A protein surface built from β-strands and their connecting loops poses a twofold chemical problem: a binder must cover exposed nonpolar side chains while satisfying the polar groups from which it displaces water. Here that surface belongs to a jacalin-type lectin domain-containing protein from Flavobacteriales, and the binder is a nanobody. All structures and outcomes below are computed predictions, not experimental measurements.

Target sequence: MNHYIIKSIGGGGGSLFDMSTVQSVGIHAGKYVDQIIINGVTHGGGGGDNDGTLILEDDEFVERIDYRAGKYIDYIKFTTNKNRSIAGGGRGGSENTIDGKLIAISGQSGEYVDSLNFLLETN

Starting nanobody: QWQLVESGGGLVQAGGSLRLSCTASGFIFNILMMGWYRQTAGNEREWVAFIFADGATLYADSVKGRFTISRDNAKNTVYLQMNSLKPEDTAVYYCAALGRTSPGLSWGQGTPVTVSS

Co-folded model of the target and the binder:
């Protein structure tokens, strides 16, 4: 039986972006996560270094999210069931872990990514 | 604050069809995802279907091929077309939505569906 949960991280600033299923994830980051790029659509500001893009293969999904957050998303790492990952950001905030199959992402952004909401399947 | 209002439930014979509707009303901002859950007495709410703002859909295995979720974004309304109904589909059906300001799902009051053999 599949259970679905919503996990939210980060602060209340910025403007909302719509929830999308995930086929690819990109990150630009420095001290904070400046941009998250979901299926080629950019959310956030123009700063940060390009930390790359993870394009999910067939039968591949993100199963673990490590993060640091406060007012903004300080750091985020997505790790897949095929042990591939993408990460970016700084050392601010406290480290936390979310386990589950990532289905979809929404959030809020402005100059940075302020917050993220994850729809997760758990068993 | 906004509310979810379901309609369309009722009594139907096995093999029949029903269409459920759910409208978000009130001060509505940025509904990101809508969907349906169902619940029988003494059990957890069981996920049925989601539809996302980008139009993607997800279905529970137990309803794939029989149920179709659709959305009218102009009306903030989601529909659940339920075909080939079985007695096992008997439940209270709840609309669910994820909005901008909430980390969790918001719920409607529920609409009962009874499928008789």
């Amino acid at each position: 039986m599949n259970h679905y949960i919503i996990k939210s991280i980060g602060g209340g600033g910025g403007s909302l972006f719509d929830m999308s299923t995930v086929q690819s994830v990109g990150i630009h980051a420095g001290k904070y996560v400046d941009q998250i790029i979901i299926n080629g659509v950019t959310h956030g500001g123009g700063g940060g270094d390009n930390d790359g893009t993870l394009i999910l293969e067939d039968d591949e999904f993100v199963e673990r999210i490590d993060y640091r957050a406060g007012k903004y998303i300080d750091y985020i790492k997505f790790t897949t069931n095929k042990n591939r990952s993408i990460a970016g950001g700084g050392r601010g905030g406290s480290e936390n872990t979310i386990d589950g199959k990532l289905i979809a992402i929404s959030g809020q952004s402005g100059e940075y990514v302020d917050s993220l909401n994850f729809l997760l399947e758990t068993n | 604050q906004w509310q979810l209002v379901e309609s369309g439930g009722g009594l139907v014979q096995a093999g029949g069809s029903l269409r459920l509707s759910c409208t978000a009303s009130g001060f509505i901002f940025n509904i990101l995802m809508m969907g349906w859950y169902r619940q029988t007495a003494g059990n957890e709410r069981e996920w049925v279907a989601f539809i996302f703002a980008d139009g993607a859909t997800l279905y529970a295995d137990s309803v794939k091929g029989r149920f179709t979720i659709s959305r009218d974004n102009a009306k903030n309304t989601v529909y659940l077309q339920m075909n080939s109904l079985k007695p096992e589909d008997t439940a209270v059906y709840y609309c669910a939505a994820l909005g901008r300001t909430s980390p969790g799902l918001s719920w409607g009051q529920g609409t009962p569906v009874t499928v008789s053999s």

Residues are numbered sequentially along each chain, not by an antibody convention. Each variant is compared with its parent, the best design up to that point.

## Variant 1: L98I, G104N

Introducing L98I and G104N into CDR3 likely leaves complex formation unaffected, so the parent is retained. Leu98 lies against target Ile6 and Met19, whereas the β-branched isoleucine reaches only Ile6. Position 104 has no lasting contact in either form. The contact between position 98 and Met19 thus appears dispensable.

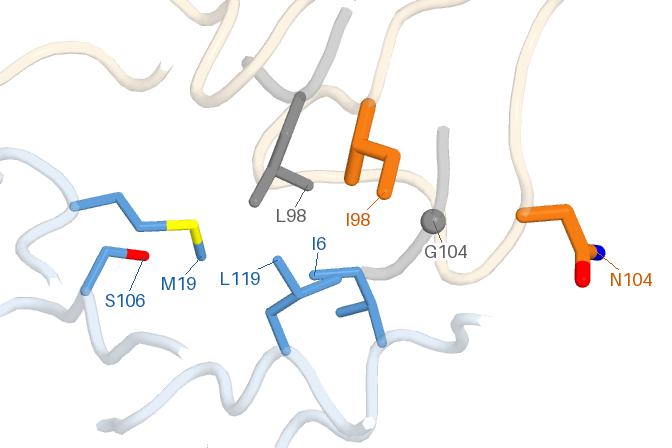
L98I and G104N, with old side chains in gray, new ones in orange, and target Ile6, Met19, Ser106 and Leu119 in blue. The close-ups each come from a single predicted structure, whose polar contacts are dashed; some don't hold up in repeat predictions, and the text doesn't count them.

## Variant 2: N30G, R100P, P103E, G104T

Per the model, combining N30G, R100P, P103E and G104T probably impairs recognition of the target. In the parent, Asn30 and Arg100 both rest on target Leu16, and Pro103 grazes Ile6. The variant cannot be placed reliably, so uncovering Leu16 is only one possible cause.

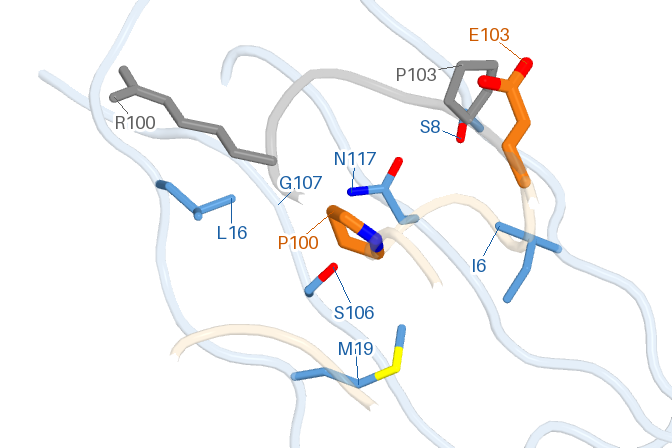
R100P and P103E overlaid on the parent's pose, near target Ile6, Ser8 and Leu16.

## Variant 3: F50M, D54Q

Under F50M and D54Q, the interface is predicted to become weaker. The parent sets Phe50 against target Tyr4 and Asp54 against Ser20, while the variant's binding geometry is uncertain. A flexible methionine may partner the tyrosine ring less well than phenylalanine does, although D54Q could also contribute.

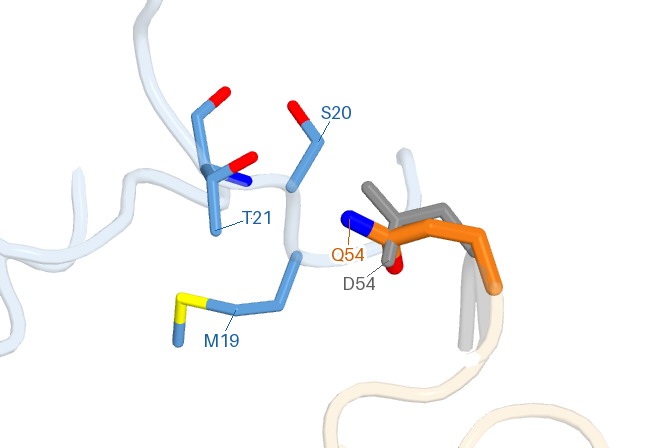
D54Q beside target Met19, Ser20 and Thr21.

## Variant 4: L32Y, F50N, P103Q, G104Y

For L32Y, F50N, P103Q and G104Y together, the computed verdict is detrimental. Leu32 normally touches target Met19 and Ser106, where tyrosine may be too bulky, and a small polar asparagine is an unlikely substitute for Phe50 against Tyr4. Without a dependable model of the new complex, both explanations remain conjecture.

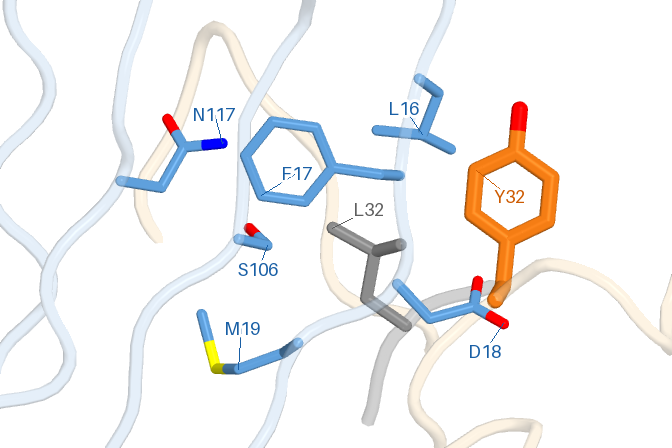
L32Y among target Leu16, Met19, Ser106 and Asn117.

## Variant 5: M33G, F52G, A53T, G104R

The set M33G, F52G, A53T and G104R likely disfavors complex formation. In the parent, Phe52 covers a largely nonpolar patch of target Met19, Thr21, Ile103, Ala104 and Leu119, and Ala53 meets Asp18. Glycine would presumably leave that patch bare and loosen the loop, but no trustworthy pose emerges to confirm this.

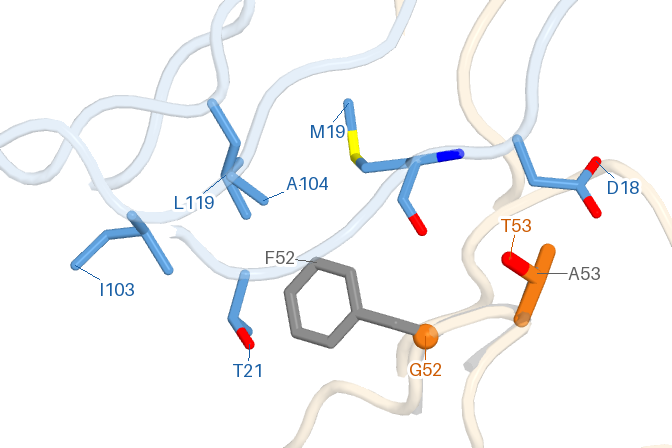
F52G and A53T overlaid on the parent's pose, near target Asp18, Met19, Ile103 and Leu119.

## Variant 6: F52H, P103Q

According to the model, F52H with P103Q probably impairs recognition. Histidine keeps a ring at position 52 but brings polar nitrogens, which may be costly to bury around target Met19 and Leu119. The variant's placement is unresolved, and replacing Pro103, at the fringe of target Ile6, may matter too.

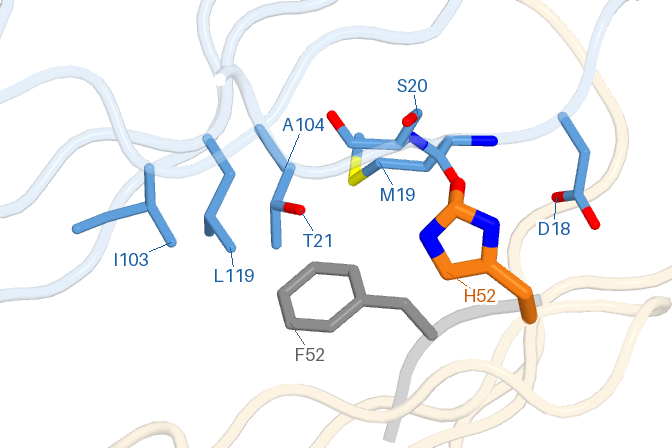
F52H with target Met19, Thr21, Ile103, Ala104 and Leu119.

## Variant 7: L32V, F50Y, R100L, L105V

With L32V, F50Y, R100L and L105V, the interface is expected to weaken. These mutations alter the residues facing target Met19 and Ser106 (Leu32), Tyr4 (Phe50) and Leu16 (Arg100), along with the noncontacting Leu105. Most are conservative, yet the variant has no well-defined orientation, and the loss cannot be assigned to any one.

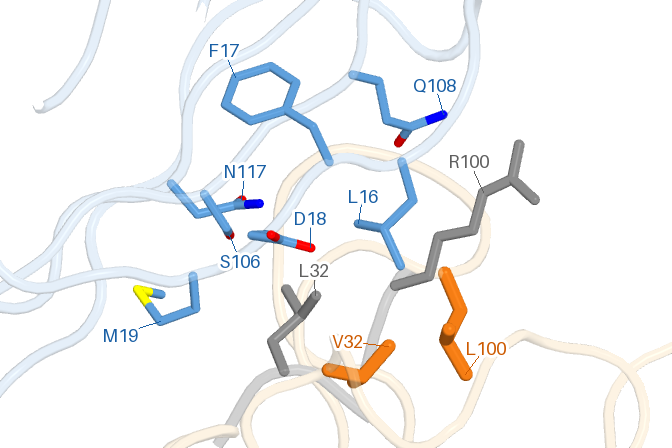
L32V and R100L near target Leu16, Met19, Ser106 and Gln108.

## Variant 8: F52L, A53S, D54G, T101N

Together, F52L, A53S, D54G and T101N likely favor complex formation, and this variant becomes the parent. Of the patch covered by Phe52, Leu52 retains only target Met19. However, Ser53 stays against Asp18 while adding a hydrogen bond to the Met19 backbone, and Gly54 trades the aspartate's contact with Ser20 for a main-chain bond to that same backbone. Binder Leu32 also gains target Asn117, while position 101 still has no stable partner. Smaller residues at 52 and 54 plausibly let CDR2 exchange broad packing for hydrogen bonding.

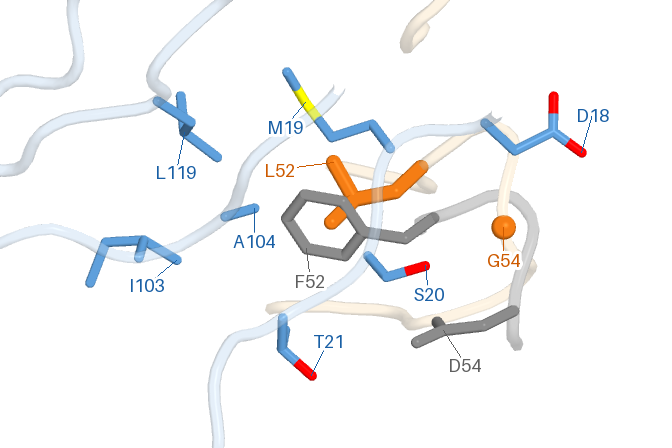
F52L and D54G beside target Asp18, Met19, Ser20 and Thr21.

## Variant 9: L52F, S53K, G54S, L58V

Per the model, L52F, S53K, G54S and L58V probably impair recognition severely, and no reliable complex is obtained. Parent residues 52 to 54 all engage target Met19, while Leu58 only brushes Ile103. Enlarging the whole segment may push it out of hydrogen-bonding range, outweighing any attraction between Lys53 and target Asp18.

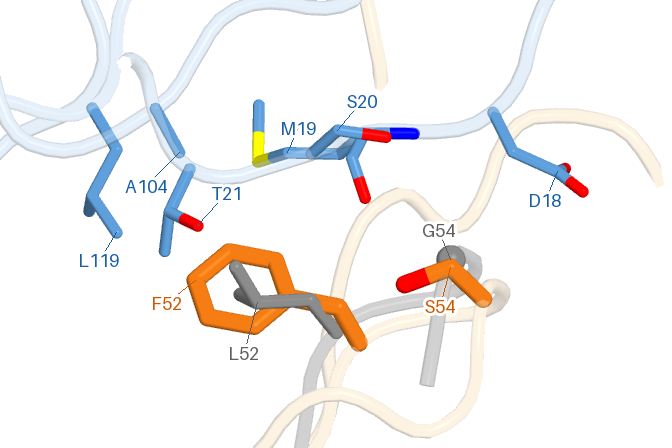
L52F and G54S overlaid on the parent's pose, near target Asp18, Met19 and Ser20.

## Variant 10: L98Y, R100P

Under L98Y and R100P, the interface is predicted to become much stronger, and both are carried forward. Tyr98 preserves the leucine's contact with target Ile6 and adds a hydrogen bond to Ser8. Arg100, which in this parent lies against and hydrogen-bonds to target Gln108, gives way to a proline that merely skims Leu16 and Asn117. Binder Leu32 shifts from Asn117 to Ser106. The gain may reflect the larger, hydroxyl-bearing ring, a stiffening of CDR3 by proline, or both.

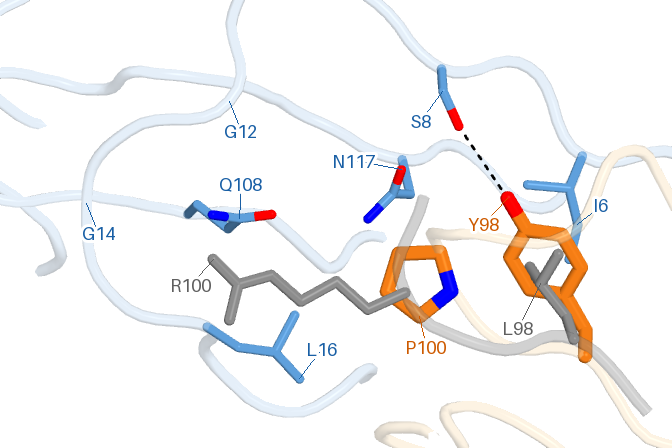
L98Y and R100P with target Ile6, Ser8, Leu16, Gln108 and Asn117.

## Variant 11: M33V, P103E

The computed verdict on M33V with P103E is beneficial, making this the new parent. Met33 by now touches target Leu119, as does the valine, while position 103 stays off the target. Nearby, Tyr98 gains target Tyr4, binder Leu32 moves from Leu16 and Ser106 to Ile6 and Asn117, and binder Asn30 releases Leu16. The compact valine may let CDR1 settle differently, though its effect is not separated from that of P103E.

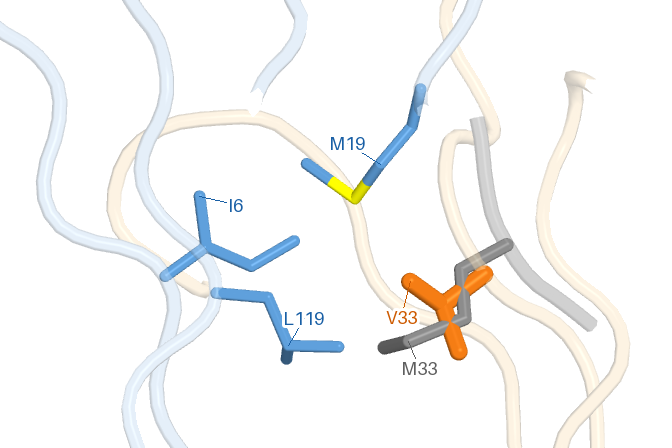
M33V beside target Ile6, Met19 and Leu119.

## Variant 12: G104T

G104T likely leaves complex formation unaffected and is not adopted. Neither glycine nor threonine engages the target consistently. Binder Glu103 gains contact with target Lys7 as Asn101 loses the packing it has acquired against Ser8, changes that may be minor or offsetting.

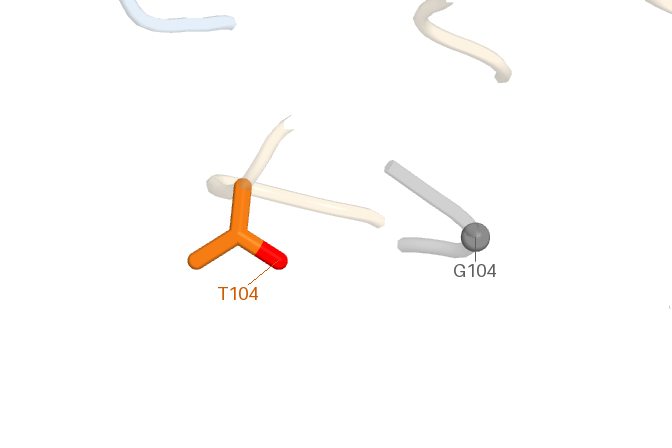
G104T, with the parent overlaid on the variant's pose and no target residue close enough to draw.

## Variant 13: V33I, Y98P

By the model's account, V33I with Y98P probably impairs recognition greatly. Ile33 still meets target Leu119, but Pro98 keeps only Ile6 and loses Tyr4. Binder Asn101 loses its packing and backbone hydrogen bond with Ser8, and CDR1 slips from Ile6 back toward Leu16 and Ser106. Proline, lacking both an aromatic ring and a backbone NH, is the likelier cause, although it is not tested alone.

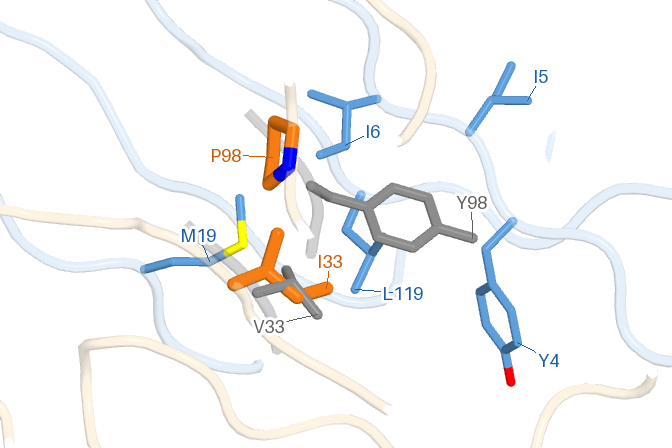
Y98P and V33I near target Tyr4, Ile6, Met19 and Leu119.

## Variant 14: S53D

Under S53D, the modelled interface becomes weaker. Aspartate retains the serine's contact with target Asp18 and its hydrogen bond to the Met19 backbone, but places one carboxylate close to another. The resulting repulsion probably displaces the loop, since binder Gly54 loses its main-chain bond to Met19.

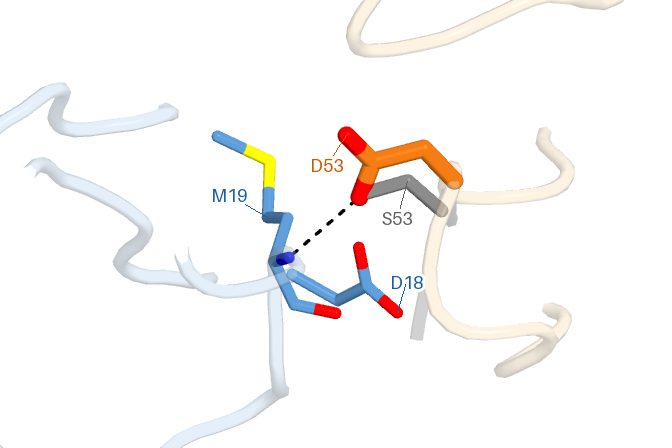
S53D beside target Asp18 and Met19.

## Variant 15: L105P

For L105P, the predicted verdict is beneficial, and the mutation joins the parent. Neither leucine nor proline makes a persistent contact with the target, so the contacts do not explain the gain. Proline may restrict CDR3 to conformations suited to the complex.

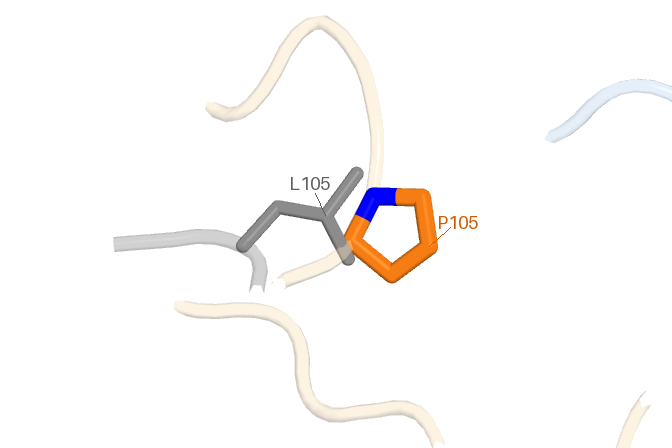
L105P, with no target residue near enough to be shown.

## Variant 16: N101Y

N101Y likely disfavors complex formation by a large margin. In the parent, Asn101 pairs its backbone with that of target Ile6 and hydrogen-bonds to both the side chain and backbone of Ser8. Tyrosine still touches Ser8, keeps its own main-chain bond to it and reaches the Gly10 backbone, but forfeits the bonds to the Ile6 and Ser8 backbones. Binder Leu32 also leaves Ile6, Met19 and Asn117, and new contacts by Val33, Leu58 and Pro100 do not compensate. The ring appears too large for close strand pairing.

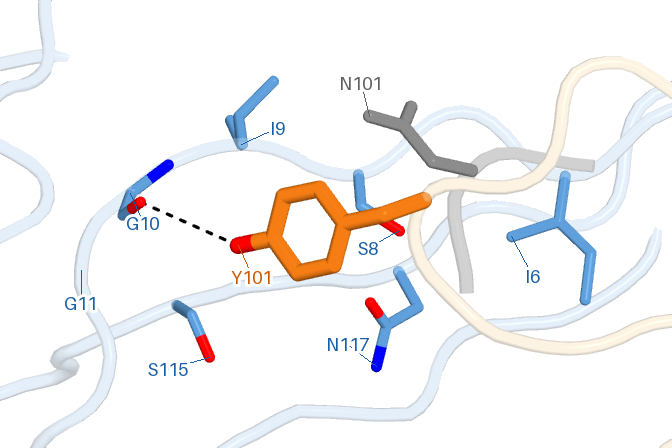
N101Y with target Ile6, Ser8, Gly10 and Asn117.

## Variant 17: Y98L, N101Y

Per the model, Y98L with N101Y probably impairs recognition, and the parent stands. Leu98 lies along target Tyr4, Ile5 and Ile6 but lacks the hydrogen bond that Tyr98 now makes to the Tyr4 backbone. Tyr101 again gives up the Ile6 and Ser8 backbones, and Leu32 sheds the same contacts. Because N101Y alone carries a large predicted penalty, this result does not show that leucine at 98 is harmful.

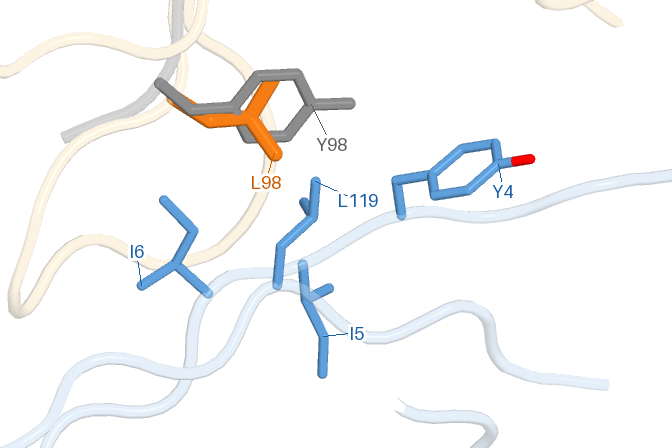
Y98L beside target Tyr4, Ile5, Ile6 and Leu119.

## Requirements of the site

Variant 15 is the best design overall and is predicted to bind far better than the starting nanobody. It carries M33V, F52L, A53S, D54G, L98Y, R100P, T101N, P103E and L105P.

Final sequence: QWQLVESGGGLVQAGGSLRLSCTASGFIFNILVMGWYRQTAGNEREWVAFILSGGATLYADSVKGRFTISRDNAKNTVYLQMNSLKPEDTAVYYCAAYGPNSEGPSWGQGTPVTVSS

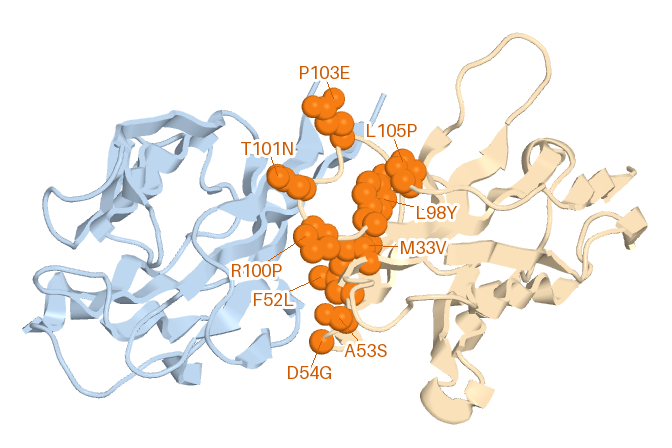
The final complex, with the target in pale blue, the binder in pale orange and the side chains that differ from the start as orange spheres.

The predictions favor a binder that hydrogen-bonds to the target's backbone on either side of a nonpolar center. In CDR2, Leu52 rests on target Met19 and Ser20, while the small Ser53 and Gly54 bond to the Met19 main chain. In CDR3, Tyr98 covers target Tyr4 and Ile6 and bonds to the Tyr4 backbone, Asn101 and Ser102 pair with the Ile6 backbone, and the short amide of Asn101 engages Ser8. Aliphatic residues suit the center, with Leu32 on target Ile6, Met19 and Asn117 and Val33 on Leu119, and the binder's aromatic Trp47 and Phe50 both meet Tyr4. Prolines at 100 and 105 may help by shaping the loop.

The clearest features to avoid are a negative charge at binder position 53, next to target Asp18, and a bulky ring at 101. With less certainty, since the evidence comes from combined mutations, the predictions also disfavor proline at 98, replacement of Phe50, and larger side chains across positions 52 to 54.